Substitutions in a minibinder against an SRPBCC family protein

Target, an SRPBCC family protein from a Demequina species (possibly one domain of the protein): MDEKGPVVEESVHIEAQPHDVYTYCLDPRRIHDGDPVTVTDVTMRSGGVGTVAHLKGVAPPWVDERVEFEYTEAVPDELIRFEVRPTLRFKGIRKRPVATTPSTFTWTFTPEERGTRLLFTAEMSRPSFFDHFGEKSAHRMIQARLGRIKQHVEEGARDS

Starting minibinder: SKLEKAKKAAKKEMKKLLKVLKKLEKKEKSGKDVKETEKKVVEVSTVFWASLQAAKAVEWDLNQ

A model of the two together, with the target as the first chain:
């Protein structure tokens, strides 16, 4: 509760070497391809750490949802960790955005027979993320994202 | 429906957030200490954001 909320995990097997999967995941534009968000800008840093992406979320018309993703740890071919910092602005109600408690997301890359196990871990800052109304849908959405990453990485590896 | 329930839950959290923001504005205008109320705004906004993500996930799922 204090520093760690519920942990969400999903994984997928990708028929590509860990390095190829890792390199794909270092690019915020690639990993968000197909998500219902708009990547508004990205500042890339060599080696990954310090890479920052800004996203605009899909929200009701009177809410401006922005998310800052910052890559905070990158262990080559093994792990990428980033902090997720949402802010909300209520149009016509308040000029300044309101901040939220950050969450930590981690990509873990584990060699498997014929490829890589890509594990997504989200350390959520509040337990209400998995209320009774959205838990199963959130897992399916994460699984679909992992499937798109699998498809893109496998297509890219085959083409190179 | 699940979507209606998820949206209702998000609306409930939004109302809580707006109430705390109103309290913060009041304290700012009167020059009172805002630290505790600012902390509460962060806490409530975090819950609202999570409920919004849940509602979006339910809506996404229904459209698959």
């Amino acid at each position: 509760m204090d520093e760690k909320g519920p942990v969400v995990e999903e994984s997928v097997h990708i028929e590509a070497q860990p390095h190829d999967v890792y390199t794909y995941c270092l690019d915020p534009r690639r990993i968000h391809d197909g998500d219902p968000v708009t990547v508004t800008d990205v500042t890339m840093r060599s080696g990954g750490v310090g890479t920052v992406a800004h996203l605009k979320g899909v929200a009701p018309p009177w809410v401006d949802e922005r998310v800052e993703f910052e890559y905070t740890e990158a262990v080559p071919d093994e792990l990428i960790r980033f902090e997720v910092r949402p802010t909300l602005r209520f149009k016509g109600i308040r000029k300044r955005p309101v901040a939220t408690t950050p969450s930590t997301f981690t990509w873990t890359f584990t060699p498997e027979e014929r490829g890589t196990r890509l594990l997504f871990t989200a350390e959520m800052s509040r337990p209400s993320f998995f209320d009774h109304f959205g838990e199963k849908s959130a897992h399916r959405m994460i699984q679909a994202r992992l499937g798109r990453i699998k498809q893109h990485v496998e297509e890219g590896a085959r083409d190179s | 429906s699940k979507l209606e329930k998820a949206k209702k839950a998000a609306k409930k959290e939004m109302k809580k957030l707006l109430k705390v923001l109103k309290k913060l504005e009041k304290k700012e205008k009167s020059g009172k200490d805002v630290k505790e109320t600012e902390k509460k705004v962060v806490e409530v906004s975090t819950v609202f954001w999570a409920s919004l993500q849940a509602a979006k996930a339910v809506e996404w799922d229904l459209n698959q």

All structures and effects on binding are computed rather than measured, and may be mistaken.

Mutant 1. K2->R/T46->L/V58->L. In the starting binder, the initial parent sequence, K2 (helix 1) and V58 (helix 2) graze target F133, while T46 (helix 2) hydrogen-bonds to target T101. The predicted result is much poorer binding. The binder shifts, R2 approaches the like-charged target R140, and L46 meets target T100 and F129. Repulsion and lost hydrogen bonds may both contribute.

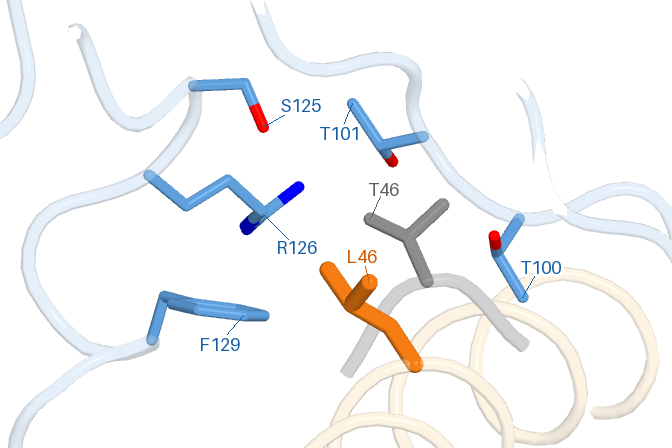
T46->L near target T100, T101 and F129, with the old side chain gray, the new one orange and target residues blue. Here and below, any dashes link polar atoms that lie close in one sampled model; the text goes by what most predictions agree on, which may be fewer bonds.

Mutant 2. E28->D/L52->R/A57->H. E28 (helix 1) pairs with target R96; in helix 2, L52 brushes target P60 and A57 lies against target S137 and A138. The computed effect, relative to the parent sequence, is a large reduction in binding. In a shifted pose, D28 pairs with target R94, and R52 and H57 hydrogen-bond to target V58 and R148, respectively. The bulkier side chains may not fit the original arrangement.

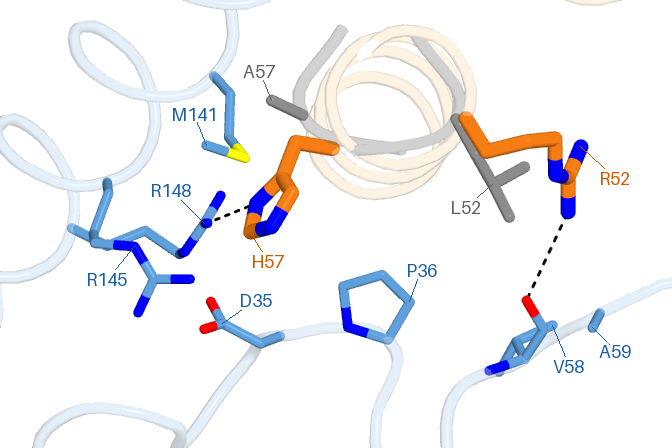
A57->H/L52->R near target V58, M141 and R148, with the old binder laid onto the new pose.

Mutant 3. W49->V/W60->Y. Both tryptophans are in helix 2: W49 hydrogen-bonds to target E65 and rests on P86 and L88, while W60 covers target R140, M141 and A144. These substitutions sharply decrease predicted affinity. V49 keeps nonpolar contacts, but neither it nor binder Q53 bonds to E65, and Y60 misses R140. Leaving the carboxylate without these donors is probably costly.

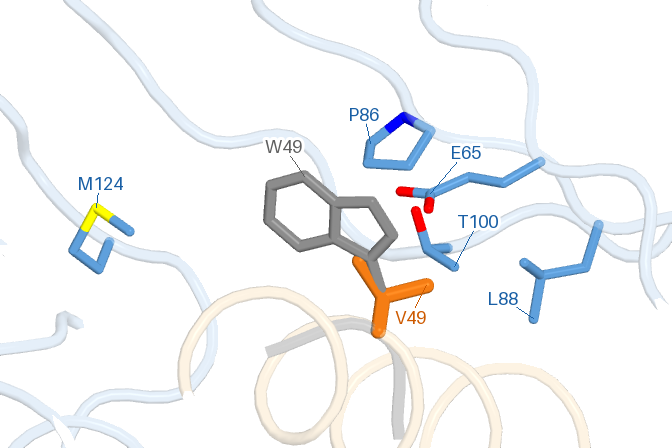
W49->V near target E65, P86 and L88.

Mutant 4. W49->F/Q53->I/D61->S. In helix 2, W49 and Q53 donate hydrogen bonds to target E65, and D61 bonds to target S137 and R140. This mutant is predicted to bind far more weakly than the parent sequence. The binder moves, F49 lies against E65, I53 meets target M141, and S61 has no stable partner. Neither phenylalanine nor isoleucine offers a side-chain donor, again suggesting that E65 needs one.

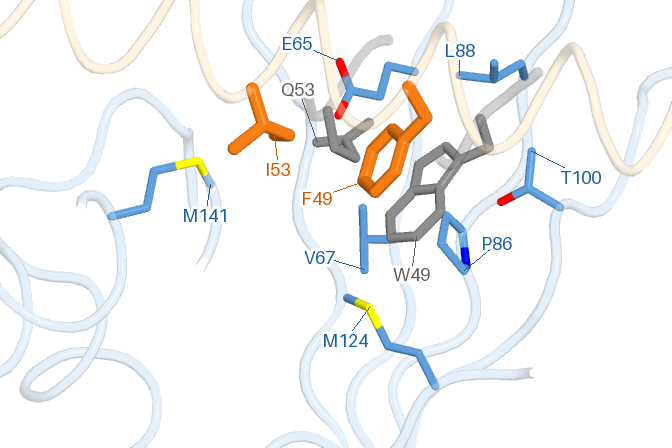
W49->F/Q53->I near target E65, L88 and M141.

Mutant 5. K5->M/D61->K. K5 (helix 1) rests on target F133, and D61 forms a salt bridge with target R140. The modelled complex is less tight than that of the parent sequence. M5 retains the F133 contact, whereas K61 puts a positive charge close to R140, making that proximity the likelier cause.

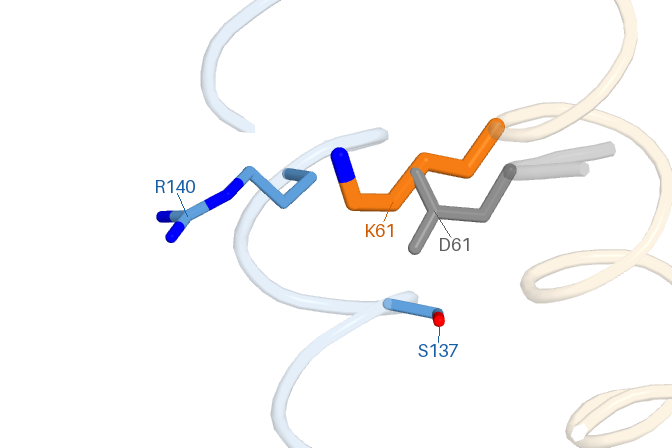
D61->K near target S137 and R140.

Mutant 6. K56->G/D61->M. K56 (helix 2) pairs with target E65 and bonds to the backbone of target V58; D61 engages target S137 and R140. The prediction is markedly poorer binding. The pose changes, G56 loses its contacts, and M61 touches target A144. Both sets of polar bonds disappear together, and glycine may also loosen the helix.

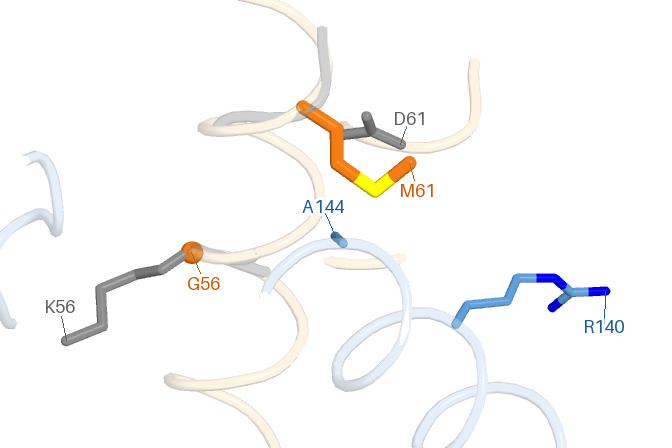
D61->M/K56->G with target R140 and A144, the old binder laid onto the new pose.

Mutant 7. L17->Y/L18->Q/E28->T. In helix 1, both leucines contact target F90, L18 also touches target I93, and E28 pairs with target R96. The expected effect on binding is a large reduction. No reliable bound arrangement emerges, so contacts cannot explain it, although polar glutamine may suit the nonpolar F90 and I93 poorly.

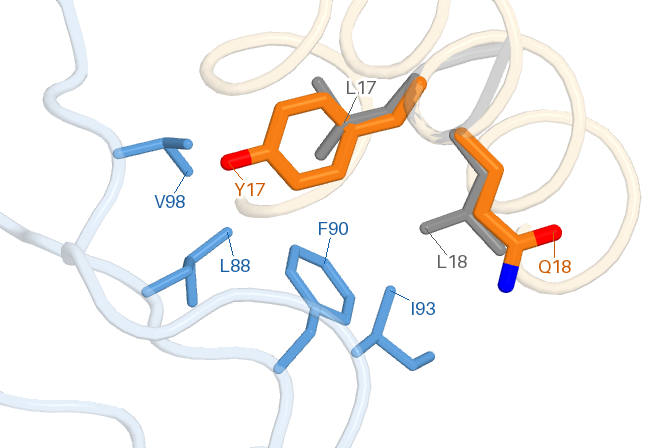
L17->Y/L18->Q near target F90 and I93, with the mutant laid onto the parent's pose.

Mutant 8. L18->R/L24->V/W60->F. L18 lies on target F90 and I93, L24 (helix 1) skims target R94, and W60 spans target R140, M141 and A144. Introducing these substitutions lowers predicted affinity. R18 keeps only I93, V24 has no lasting contact, and F60, like tyrosine, misses R140. Reduced coverage of both patches is a plausible cause.

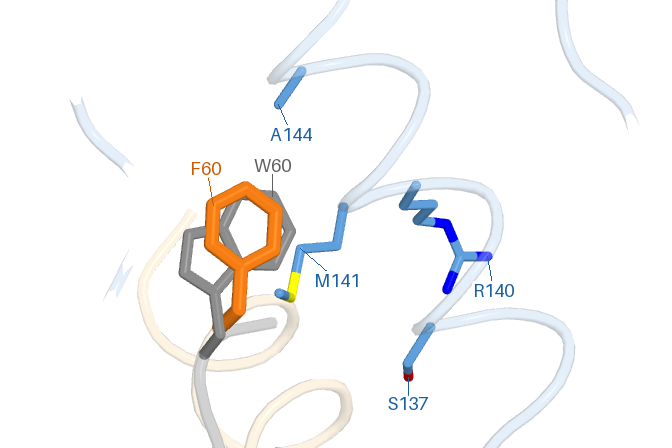
W60->F near target R140, M141 and A144.

Mutant 9. K5->W/M14->L/F48->K. K5 touches target F133, M14 (helix 1) lightly meets target W62 and F90, and F48 (helix 2) sits on target L88 and F90. The mutant is computed to bind much more weakly than the parent sequence. Its placement is too uncertain to assign contacts, but burying lysine in a hydrophobic patch would probably be unfavorable.

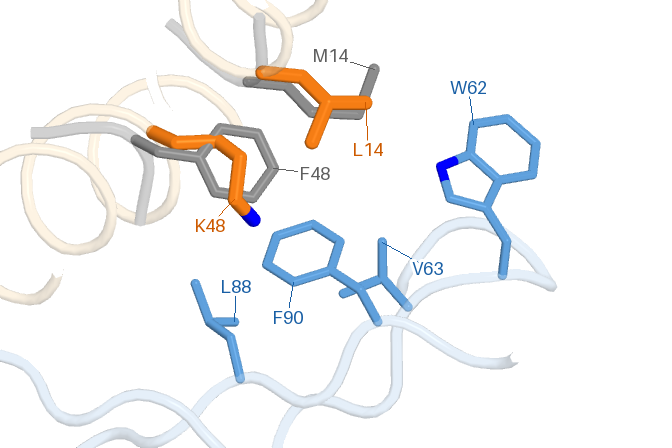
M14->L/F48->K near target W62, L88 and F90, with the mutant laid onto the parent's pose.

Mutant 10. A9->R/E28->D. A9 (helix 1) touches target F133, and E28 pairs with target R96. The predicted complex is about as tight as before, and the parent sequence is retained. R9 keeps F133 and hydrogen-bonds to target H132, while the shorter D28 loses the salt bridge. Either that bridge matters little or the changes offset each other.

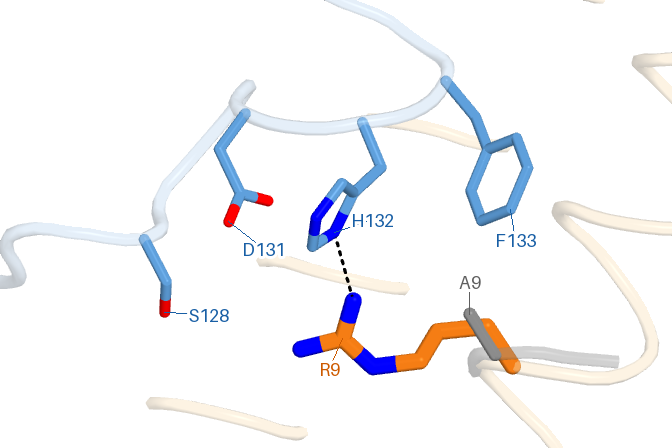
A9->R near target H132 and F133.

Mutant 11. A9->V/M14->F/A50->L. A9 contacts target F133, M14 only brushes target W62 and F90, and A50 (helix 2) has no regular partner. The prediction is improved binding, and this mutant becomes the parent sequence. V9 adds target F129, F14 settles against W62 and F90, and L50 reaches target P127. Binder S51 and A54 also meet target F129 and F130, respectively. Broader nonpolar packing probably explains the gain, though no substitution is isolated.

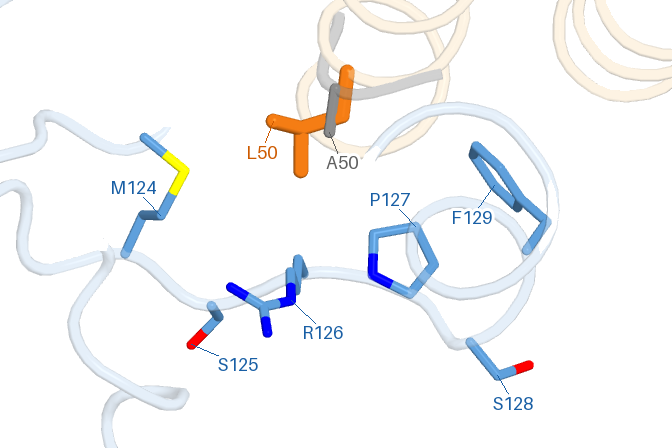
A50->L near target P127 and F129.

Mutant 12. L18->D/E28->L/D61->N. In the new parent sequence, L18 touches target I93, E28 pairs with target R94, and D61 with target R140. The modelled effect is a large reduction in binding. D18 scarcely reaches I93, L28 grazes target R96, and N61 keeps only a hydrogen bond to R140. A carboxylate beside a nonpolar patch may compound the loss of the original salt bridges.

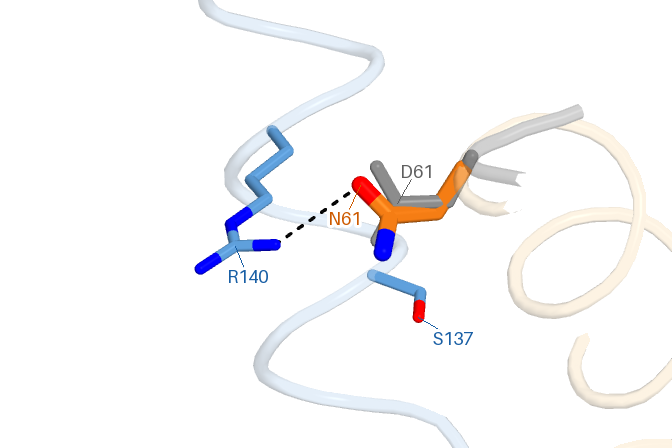
D61->N near target S137 and R140.

Mutant 13. L50->Q/L52->K. These helix 2 leucines rest on target P127 and P60, respectively. Replacing them decreases predicted affinity. Q50 hydrogen-bonds to target S125, while K52 makes no consistent contact. The new bond apparently does not repay the lost packing on the proline rings.

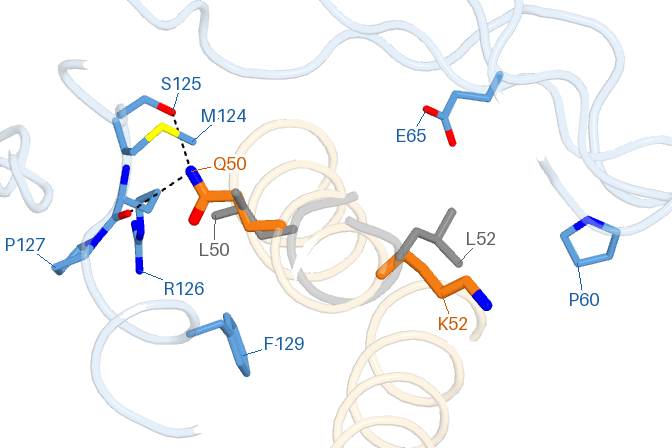
L50->Q/L52->K near target P60, S125 and P127.

Mutant 14. F14->Y/L17->D/S45->A. F14 contacts target W62 and F90, L17 touches target F90, and S45 (helix 2) bonds to the backbone of target A99. This mutant is expected to bind about as strongly as the parent sequence, which is kept. Y14 lies on target P60 and W62, and D17 disengages. Packing of A45 on target F90 and V98, with a new salt bridge from binder E25 to target R94, may compensate.

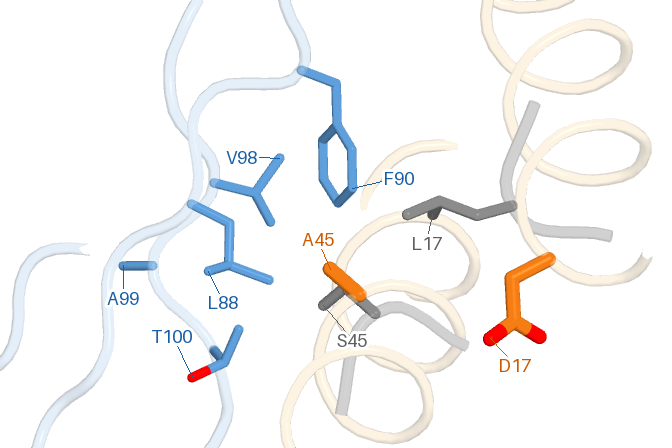
S45->A/L17->D near target F90, V98 and A99.

Mutant 15. A6->V/V9->L/W49->H. A6 (helix 1) skims target F133, V9 touches target F129 and F133, and W49 bonds to target E65. The computed complex is roughly as tight, leaving the parent sequence unchanged. V6 takes up F133, L9 keeps F129, and H49 preserves both the E65 bond and the packing on target P86 and L88. Unlike valine or phenylalanine, histidine has a ring NH, which likely explains its tolerance.

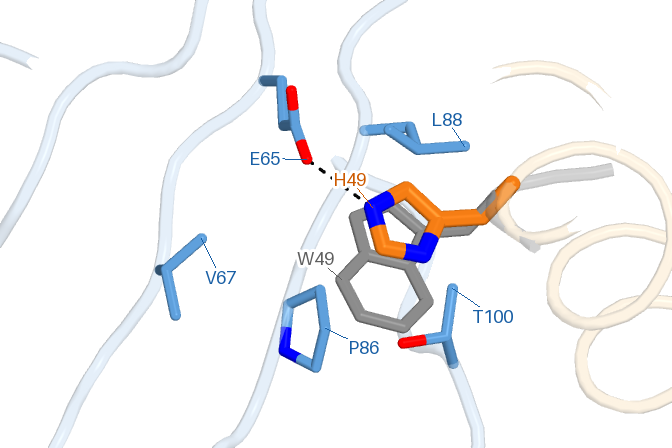
W49->H near target E65, P86 and L88.

Mutant 16. A54->L/K56->V. In helix 2, A54 touches target F130, and K56 bonds to target V58 and E65. Predicted binding is essentially unaffected, so neither substitution is carried forward. L54 spreads over target F129, F130 and G134, while V56 retains only packing on V58. The lysine's polar bonds thus seem dispensable, at least alongside added nonpolar contact.

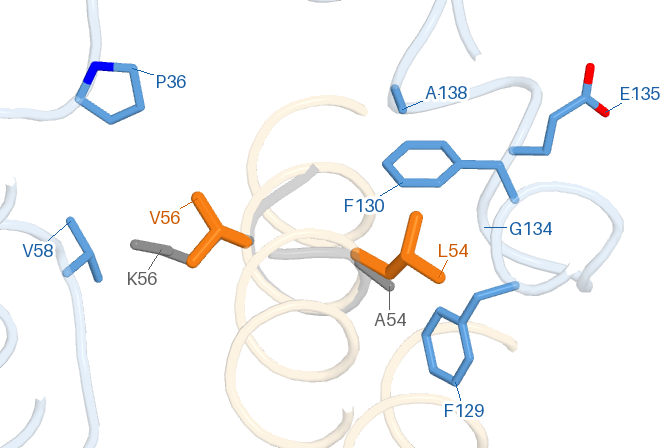
A54->L/K56->V near target V58, F129 and F130.

Mutant 17. L21->V/L24->R/S51->P. L21 (helix 1) contacts target F90, L24 grazes target R94, and S51 (helix 2) lies against target F129. The predicted effect is a steep reduction in binding. With no dependable pose, the cause is uncertain: proline may disrupt helix 2, and R24 may repel R94.

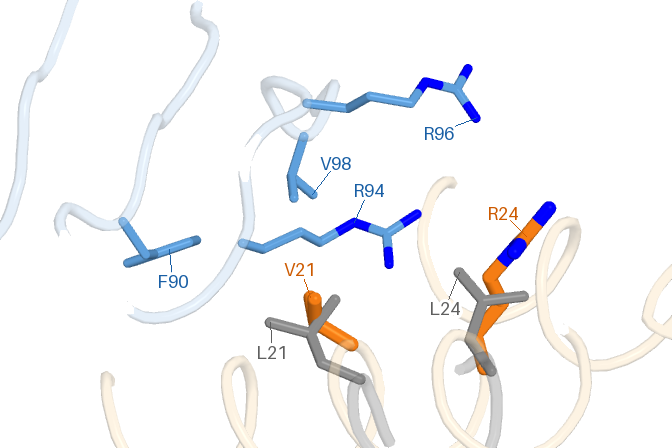
L21->V/L24->R near target F90 and R94, with the mutant laid onto the parent's pose.

Mutant 18. A54->I/V58->A/D61->R. Binder A54 and V58 touch target F130 and F133, respectively, and D61 bonds to target S137 and R140. These substitutions leave predicted affinity about unchanged and are not adopted. I54 meets target F129 and S137, A58 loses contact, and R61 just reaches target A144. The contacts do not explain why this charge reversal is tolerated when other D61 replacements accompany losses.

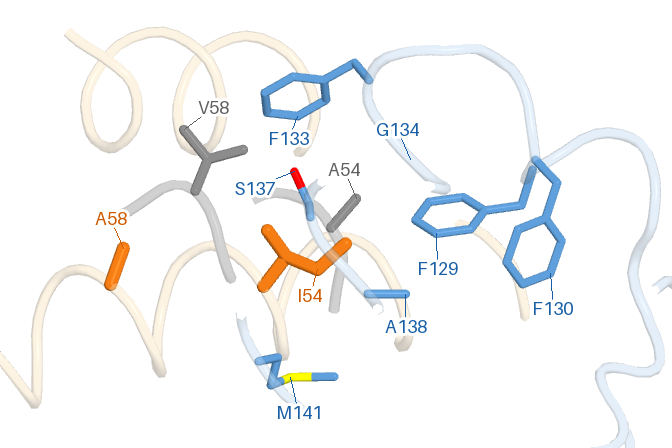
A54->I/V58->A near target F129, F133 and S137.

Mutant 19. L17->W/F48->Y. L17 touches target F90, and F48 lies on target V63, L88 and F90. This mutant is predicted to bind more strongly and becomes the parent sequence. W17 spans target L88, R89, F90 and V98, while Y48 keeps V63 and L88. Binder L18 and L21 regain target F90 and V98, respectively, though binder S45 loses its hydrogen bond. The broad indole plausibly covers this surface better, but neither substitution is tested alone.

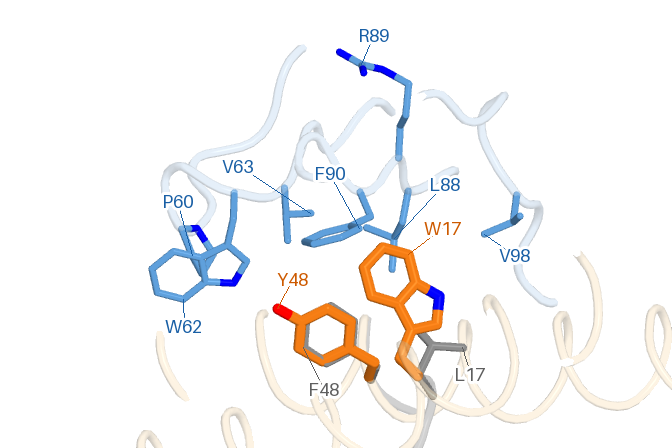
F48->Y/L17->W near target V63, L88, F90 and V98.

The best design overall is mutant 19, which carries A9->V/M14->F/L17->W/F48->Y/A50->L and has a confidently modelled interface: SKLEKAKKVAKKEFKKWLKVLKKLEKKEKSGKDVKETEKKVVEVSTVYWLSLQAAKAVEWDLNQ

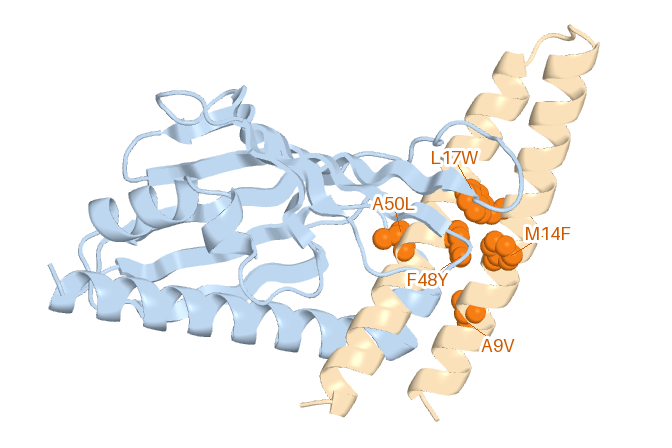
The final complex, with the target pale blue, the binder pale orange and side chains differing from the start as orange spheres.

The predictions favor broad hydrophobic coverage of this target, although every inference rests on combined substitutions. Target W62, V63, L88, F90 and V98 suit aromatic residues at binder positions 14, 17 and 48, supported by leucines at 18 and 21. Target F129 and F133 suit a nonpolar residue such as valine at 9, and target P127 and P60 suit leucines at 50 and 52.

Target E65 favors a hydrogen-bonding ring, tryptophan or histidine, at binder position 49, with glutamine at 53. Binder T46 bonds to target T101, and W60 covers target R140, M141 and A144 more fully than smaller rings do. Aspartate at 61 is the safest partner for target S137 and R140, though not indispensable, and the polar bonds of binder E28, S45 and K56 appear expendable. The predictions argue against polar or charged residues at 18 and 52, lysine at 48, side chains without a donor at 49, and glycine or proline within helix 2.